# Editing a nanobody against a phage head-tail connector protein

The target is a phage head-tail connector protein, or possibly one domain of it, from an uncultured Bifidobacterium species. The site spans several helices and the loops beside them.

Target sequence: MASDSILLSIKSMLGIDADMNAFDFEIIQHVNAAFTTIHQLGVGPIEGFSITNENDDWSDFSSDPRLVNLARSYIYKKVRLAFDPPTNSFLNTSIENQIKEDEFRLNMYGEGAFDG

Starting nanobody: EVKLVESGGGLVQPGGSLRLSCAASGSISRLNFVGWYRQTPGKQRDLVADISVGGTTLYGDSVKGRFTISRDNTKNTVYLQMNSLKPEDTAVYYCYGYRIRGPEYWGQGTQVTVSS

This is the structural model for those sequences.
Amino acid sequence: MASDSILLSIKSMLGIDADMNAFDFEIIQHVNAAFTTIHQLGVGPIEGFSITNENDDWSDFSSDPRLVNLARSYIYKKVRLAFDPPTNSFLNTSIENQIKEDEFRLNMYGEGAFDG
Amino acid sequence: EVKLVESGGGLVQPGGSLRLSCAASGSISRLNFVGWYRQTPGKQRDLVADISVGGTTLYGDSVKGRFTISRDNTKNTVYLQMNSLKPEDTAVYYCYGYRIRGPEYWGQGTQVTVSS
Repeated sequence: MASDSILLSIKSMLGIDADMNAFDFEIIQHVNAAFTTIHQLGVGPIEGFSITNENDDWSDFSSDPRLVNLARSYIYKKVRLAFDPPTNSFLNTSIENQIKEDEFRLNMYGEGAFDG
Repeated sequence: EVKLVESGGGLVQPGGSLRLSCAASGSISRLNFVGWYRQTPGKQRDLVADISVGGTTLYGDSVKGRFTISRDNTKNTVYLQMNSLKPEDTAVYYCYGYRIRGPEYWGQGTQVTVSS
């Protein structure tokens, strides 16, 4: 079961089979771009975070399930939008608004708004 | 080619429930995502909910907790259970589906009216 794998989690959320590898390199690039943004918001490991393959786990990113849930949802939306063709502008607009909200919540997390 | 046909729309009182159905003419499992968008007059279409072929759901913030999307692969149909309906849920609801890096499909829409 690949529920803790970052790459396999994102593929599953996109509806891509775990053993269908044709998109893996591109998906990893988009995942890592999203982790760069998370780091710029002051969230996650101080040195930043990135993945290279299916063996990189959410628990390597954070032990806080609230952060993991927020990051997973954000990264999924970023990857789905980046990976989906631009001709779907209606879908892009709907998801872009949720991405902006997620970035606000990540920033609040990084500033300690969710301490508890 | 896939054709998507919505049904189940209608007039309902606030607090009521409706169940929308989206039936596909081709195999729904070939679409990475199938879901629902809605449009009120003068506004862009907004994501209501979608579900990946793997079962992962995404909901719009305004419907979270009130609406449930599900799929039945044996009936080649996706459902939207809408509970606790409010006048602001009044819209045309469109079934939407697509395959990643492939074509996208829209239904013709079904009217939902929530009025006291």

The structures and effects on binding are all computational predictions, not measurements. Numbering runs sequentially along each chain, without an antibody scheme. Each step edits the baseline, the best design so far.

## Step 1: L58E

L58E, in CDR2, appears to compromise predicted binding severely. The binder's Leu58 only grazes target Lys77, Arg80 and Gln98. Glutamate might seem a natural partner for the two positive residues, but the variant cannot be placed with confidence, leaving no contacts to explain the result.

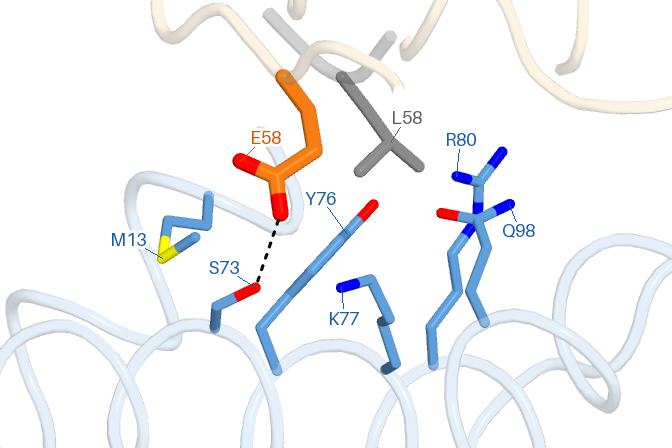
L58E near target Lys77, Arg80 and Gln98, with the old side chain gray, the new one orange and target residues blue. These views use one predicted model apiece and draw its polar contacts as dashes; the text counts only contacts that most of the models share.

## Step 2: F33W and Y96T

Here is the call for F33W with Y96T: predicted binding is far down. In the baseline, CDR1's Phe33 rests against target Leu14 and Arg80, while CDR3's Tyr96 touches and hydrogen-bonds to target Asn88. One edit enlarges a ring and the other removes one. No reliable pose emerges, and either could be responsible.

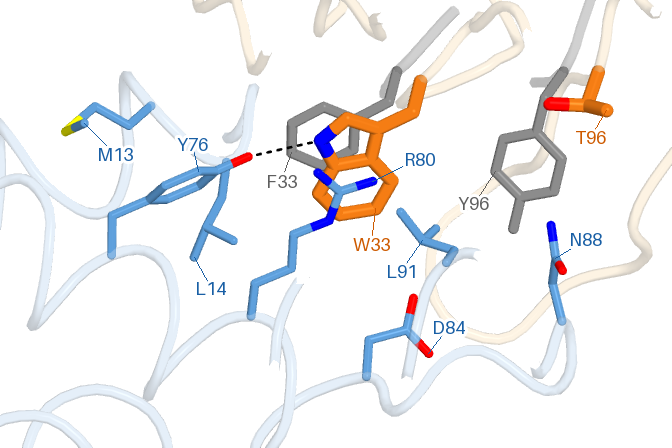
F33W and Y96T with target Leu14, Arg80 and Asn88.

## Step 3: V53L

Introduced into CDR2, V53L gives an improved predicted affinity. Valine and leucine both lie against target Gly15. Glycine has no side chain to shield its backbone, so the longer leucine may cover that surface better. V53L joins the baseline.

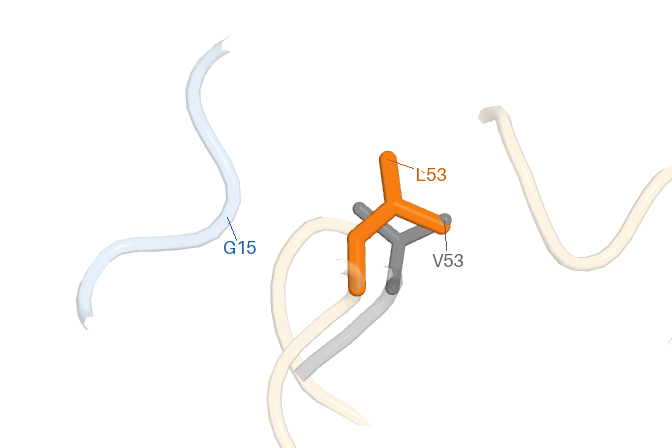
V53L beside target Gly15.

## Step 4: Y98L and R101K

With Y98L and R101K in CDR3, the nanobody is predicted to bind far better. The binder's Tyr98 only brushes target Asp84 and Pro86, and Leu98 is just as lightly engaged with target Arg80 and Leu91.

Lys101 keeps arginine's salt bridge to target Glu26, its packing with Phe83 and its backbone-mediated hydrogen bonds to Phe83 and Asp84. It gives up the salt bridge and packing with Asp84 but reaches target Phe23. Elsewhere, binder Leu47, Ile100 and Trp106 gain contact with target Leu91, Leu14 and Phe90, respectively. The smaller side chains may let the nonpolar surfaces settle together, though neither edit can be credited alone. Both are carried forward.

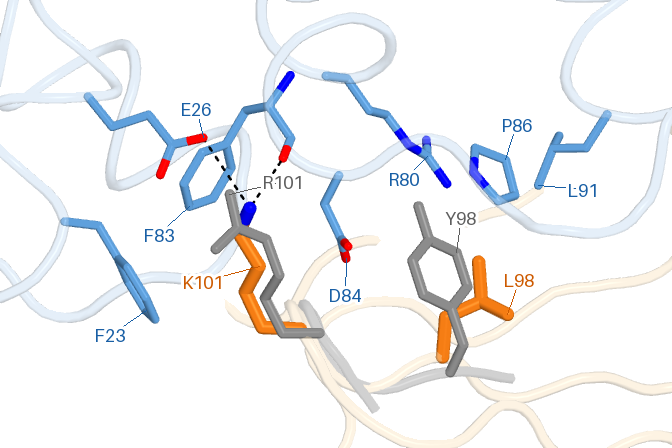
Y98L and R101K among target Phe23, Glu26, Arg80, Phe83, Asp84 and Leu91.

## Step 5: Y59H

Y59H, in CDR2, appears to weaken binding greatly in the model. The backbone hydrogen bond from this position to target Gln98 survives, while binder Tyr96 loses touch with target Leu91. That hardly explains so large a drop, though the tyrosine may support the nanobody's own structure. The baseline stays.

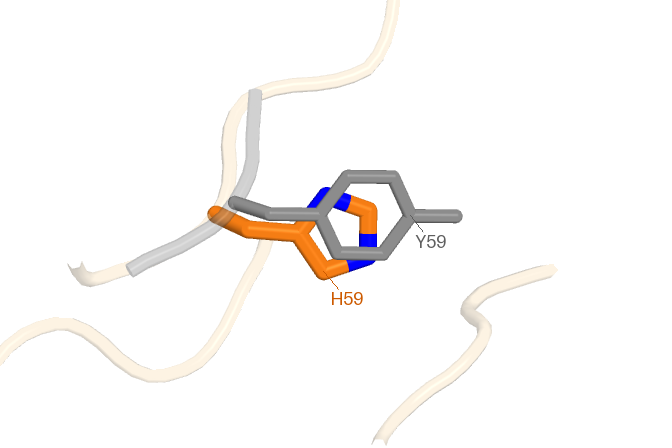
Y59H, with no target residue close enough to be drawn.

## Step 6: T56V

The call for T56V, also in CDR2, is that predicted binding goes up. Both residues sit against target Met13 and Tyr76. Valine has nearly threonine's shape, with a methyl in place of the hydroxyl, which plausibly suits these largely nonpolar neighbors. Binder Asn32 also gains a hydrogen bond to the backbone of target Leu14. The baseline takes on T56V.

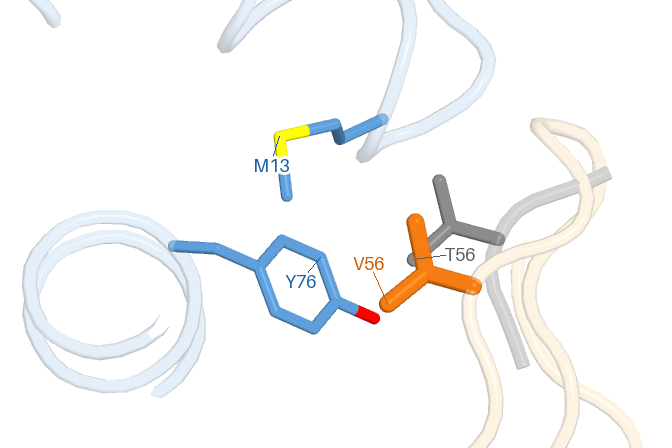
T56V beside target Met13 and Tyr76.

## Step 7: G54I and Y59S

Together in CDR2, G54I and Y59S give a much poorer computed affinity. The binder's Gly54 skims target Ser12, Met13 and Gly15, whereas isoleucine presses against the first two. Ser59 retains the backbone bond to target Gln98.

However, binder Ser52 loses its hydrogen bond to the target's Met13 backbone, and binder Leu58 leaves target Ile95. Added bulk may displace the loop, but replacing Tyr59 was already costly by itself. Neither edit is kept.

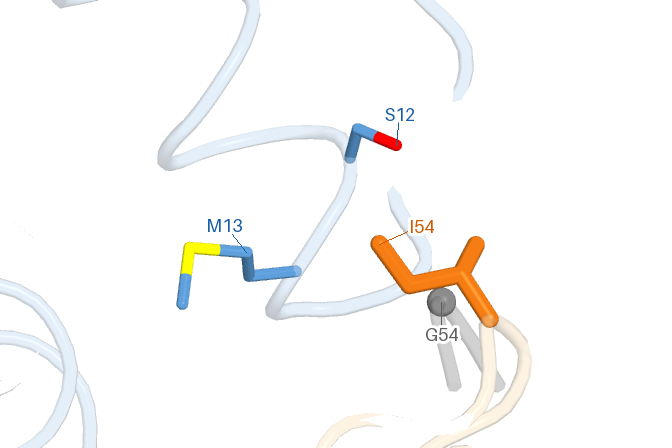
G54I beside target Ser12 and Met13.

## Step 8: F33Y and E104H

The F33Y and E104H variant is expected to bind far worse. Binder Phe33 now contacts target Leu14, Tyr76 and Arg80, and tyrosine drops Leu14. In CDR3, Glu104 lies along target Pro86 and Thr87, hydrogen-bonding to Thr87's side chain and backbone. Histidine keeps only the Pro86 contact.

Binder Asn32, Leu47 and Leu58 also lose their links to target Gly15, Leu91 and Ile95, respectively. Losing the glutamate's bonds is a plausible cost, though the two edits cannot be separated. The baseline holds.

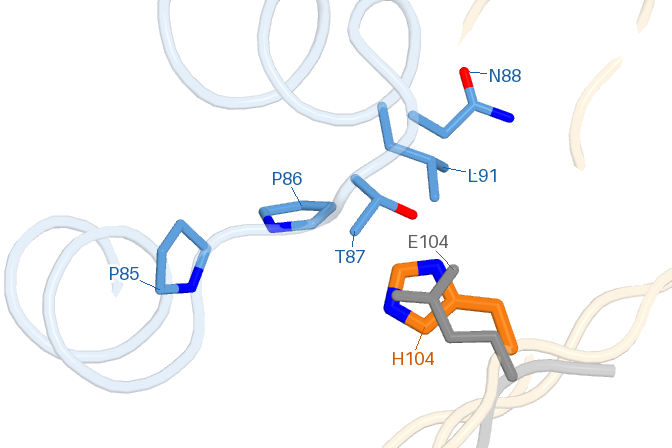
E104H beside target Pro86 and Thr87.

## Step 9: I100W

I100W, in CDR3, appears to cut predicted binding sharply. The binder's Ile100 nestles against target Leu14, Ile16 and Phe83. Tryptophan keeps these partners and extends to target Arg80 and Asp84, but binder Lys101 loses its salt bridge to target Glu26. The large ring probably crowds its neighbor out of position, so Ile100 stays.

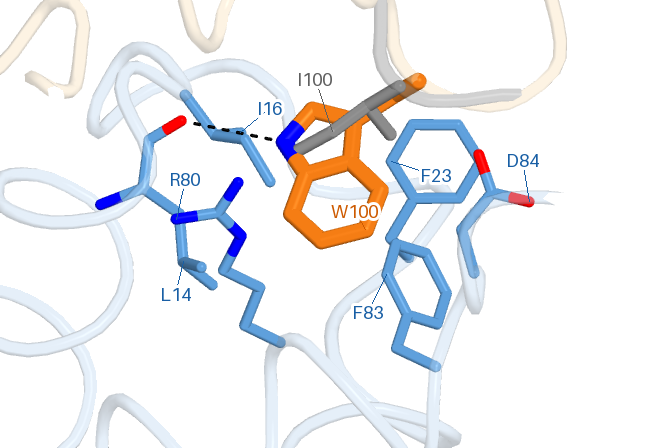
I100W among target Leu14, Ile16, Arg80, Phe83 and Asp84.

## Step 10: F33Y and L53Y

For F33Y with L53Y, the computed call is that binding is down. Both tyrosines keep their predecessors' partners: target Leu14, Tyr76 and Arg80 for position 33, and target Gly15 for position 53. Binder Arg30 gains a hydrogen bond to the Gly15 backbone and a salt bridge to target Asp17. Meanwhile, binder Asn32 loses its Gly15 bond and binder Leu58 parts from target Ile95. The new polar contacts apparently do not compensate, and the pair is set aside.

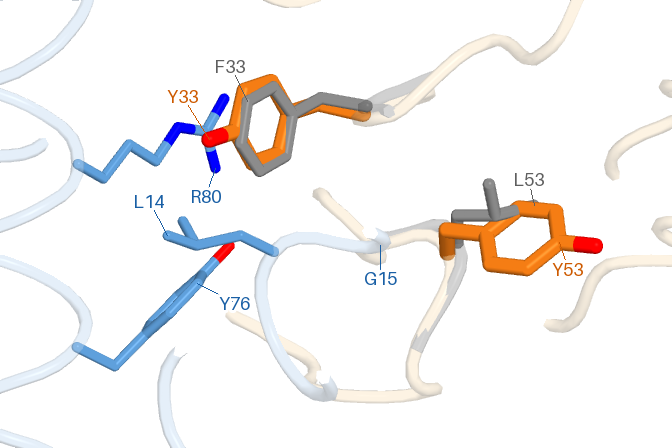
F33Y and L53Y with target Leu14, Gly15, Tyr76 and Arg80.

## Step 11: L53M and G54L

Placed in CDR2, L53M and G54L greatly reduce the modelled affinity. Methionine still covers target Gly15, Leu54 leans on target Ser12, and binder Lys101 adds packing with target Asp84. These contacts do not explain the decline. As in step 7, Gly54 is replaced, hinting that the loop needs its small size or flexibility, but both tests include a second edit. The baseline is unchanged.

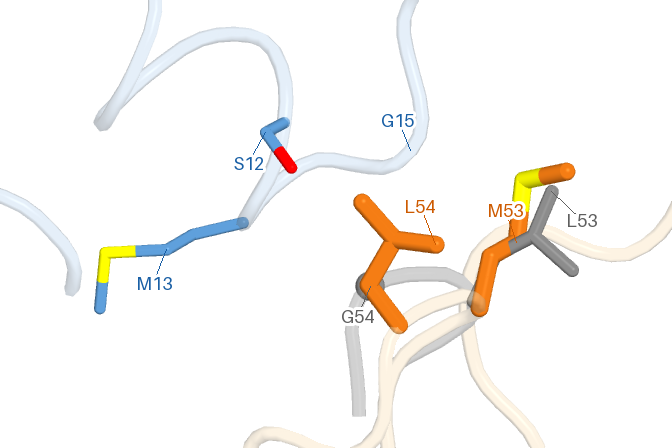
L53M and G54L beside target Ser12, Met13 and Gly15.

## Step 12: F33G

The F33G variant is predicted to bind much worse. Glycine removes the ring that spans target Leu14, Tyr76 and Arg80, and the complex has no dependable pose. This single edit suggests that Phe33 anchors the interface, and it stays.

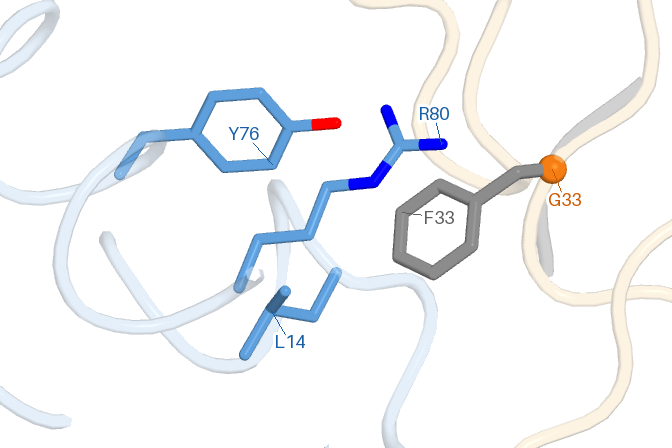
F33G laid onto the baseline's pose, near target Leu14, Tyr76 and Arg80.

## Step 13: K101A

K101A appears to lower predicted binding. Alanine still touches target Phe23, but loses the Glu26 salt bridge and the links to Phe83 and Asp84. Binder Tyr37 and Ile100 pick up target Leu91 and Phe23, while binder Asn32 and Tyr96 let go of target Gly15 and Leu91. Lysine's charge and reach both seem useful, and the baseline keeps it.

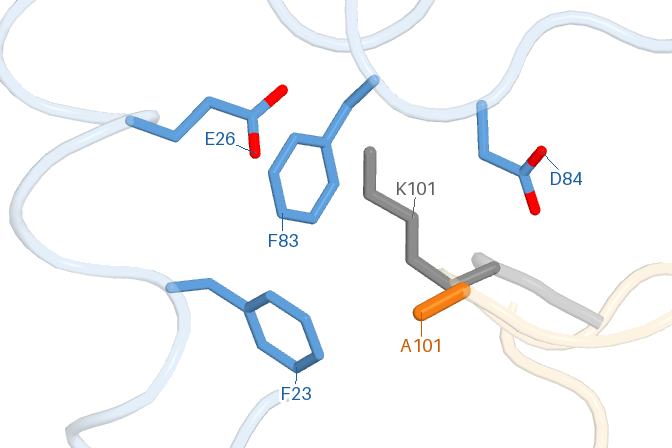
K101A near target Phe23, Glu26, Phe83 and Asp84.

## Step 14: F33E

The call for F33E is a steep fall in predicted binding. Glutamate could in principle pair with target Arg80, but binder Asp50 already does, and a carboxylate is a poor substitute for a ring against target Leu14 and Tyr76. The pose is too uncertain to confirm that reasoning. The edit is dropped.

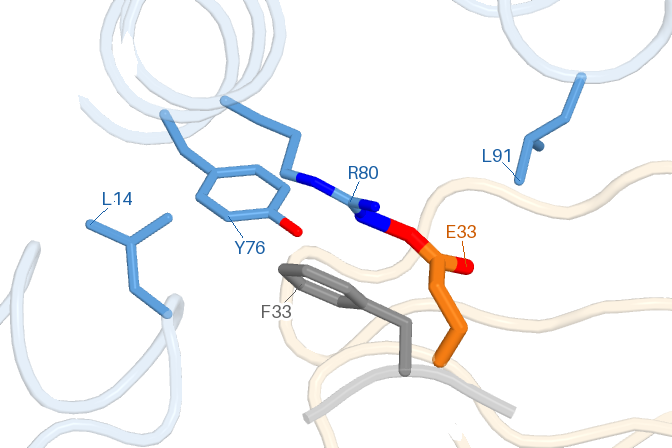
F33E near target Leu14, Tyr76 and Arg80.

## Step 15: F33V

F33V leaves the computed affinity badly compromised. Valine scarcely reaches target Leu14 and misses Tyr76 and Arg80. The pose shifts: binder Ile100 gains target Phe23, but binder Asn32 and Ser52 lose their bonds to the target's Leu14 and Met13 backbone, and binder Leu47 leaves target Ser94. Being nonpolar seems insufficient without phenylalanine's size and shape, so Phe33 remains.

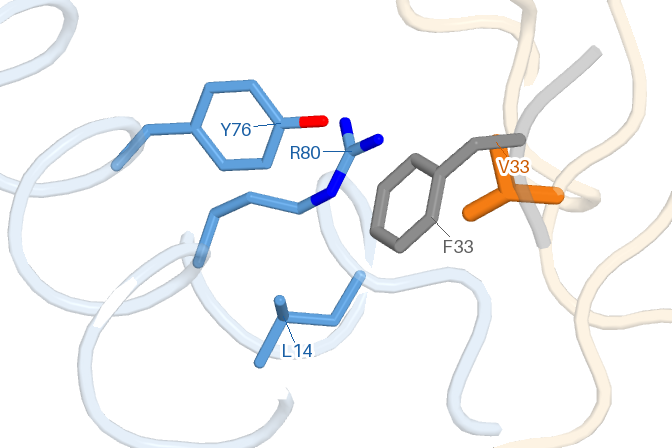
F33V near target Leu14, Tyr76 and Arg80.

## Step 16: K101F

For K101F, the interface is predicted to bind far more weakly. The ring contacts target Phe23 and Phe83, but lysine's salt bridge and hydrogen bonds disappear. Binder Asn32, Phe33 and Leu47 also lose target Gly15, Tyr76 and Leu91, respectively. As with alanine, nonpolar contact does not seem to replace a flexible positive side chain. Lys101 is retained.

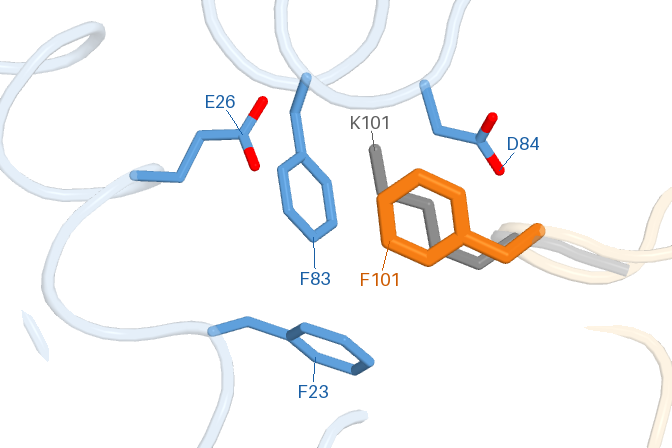
K101F near target Phe23, Glu26, Phe83 and Asp84.

## The resulting design

The best design is the step 6 baseline, carrying V53L, T56V, Y98L and R101K. It is predicted to bind far better than the start, with a confidently modelled interface.

Its sequence: EVKLVESGGGLVQPGGSLRLSCAASGSISRLNFVGWYRQTPGKQRDLVADISLGGVTLYGDSVKGRFTISRDNTKNTVYLQMNSLKPEDTAVYYCYGLRIKGPEYWGQGTQVTVSS

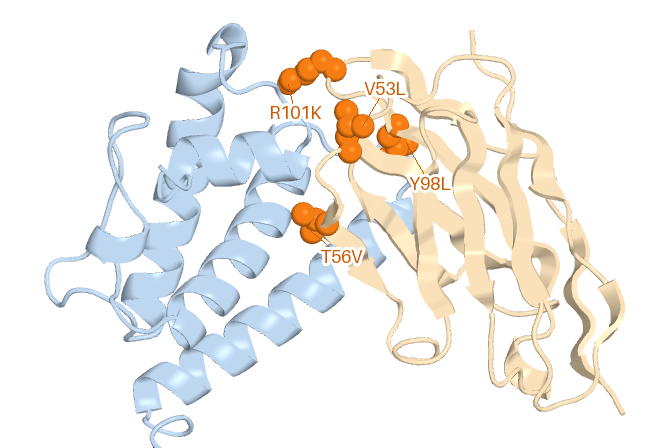
The final complex, with the target pale blue, the binder pale orange and the changed side chains as orange spheres.

## What this target wants

The predictions favor phenylalanine at binder position 33, against target Leu14, Tyr76 and Arg80, with binder Asp50 pairing with that arginine. In CDR3, they favor a compact nonpolar Ile100 against target Leu14, Ile16 and Phe83, and a positive Lys101 reaching target Glu26. Leu98 is supported only in combination with that lysine. Binder Glu104 supplies hydrogen bonds to target Thr87, while framework Tyr37, Arg45, Leu47 and Trp106 cover the target's Phe90 and Leu91.

In CDR2, the models prefer modest nonpolar side chains: Leu53 over target Gly15 and Val56 against target Met13 and Tyr76. They favor keeping Leu58, Tyr59 and, more tentatively, Gly54.

The predictions argue against shrinking Phe33, putting glutamate at 33 or 58, placing tryptophan at 100 or removing the charge at 101. Extra contacts alone are a poor guide, since several variants gain some and still fare worse.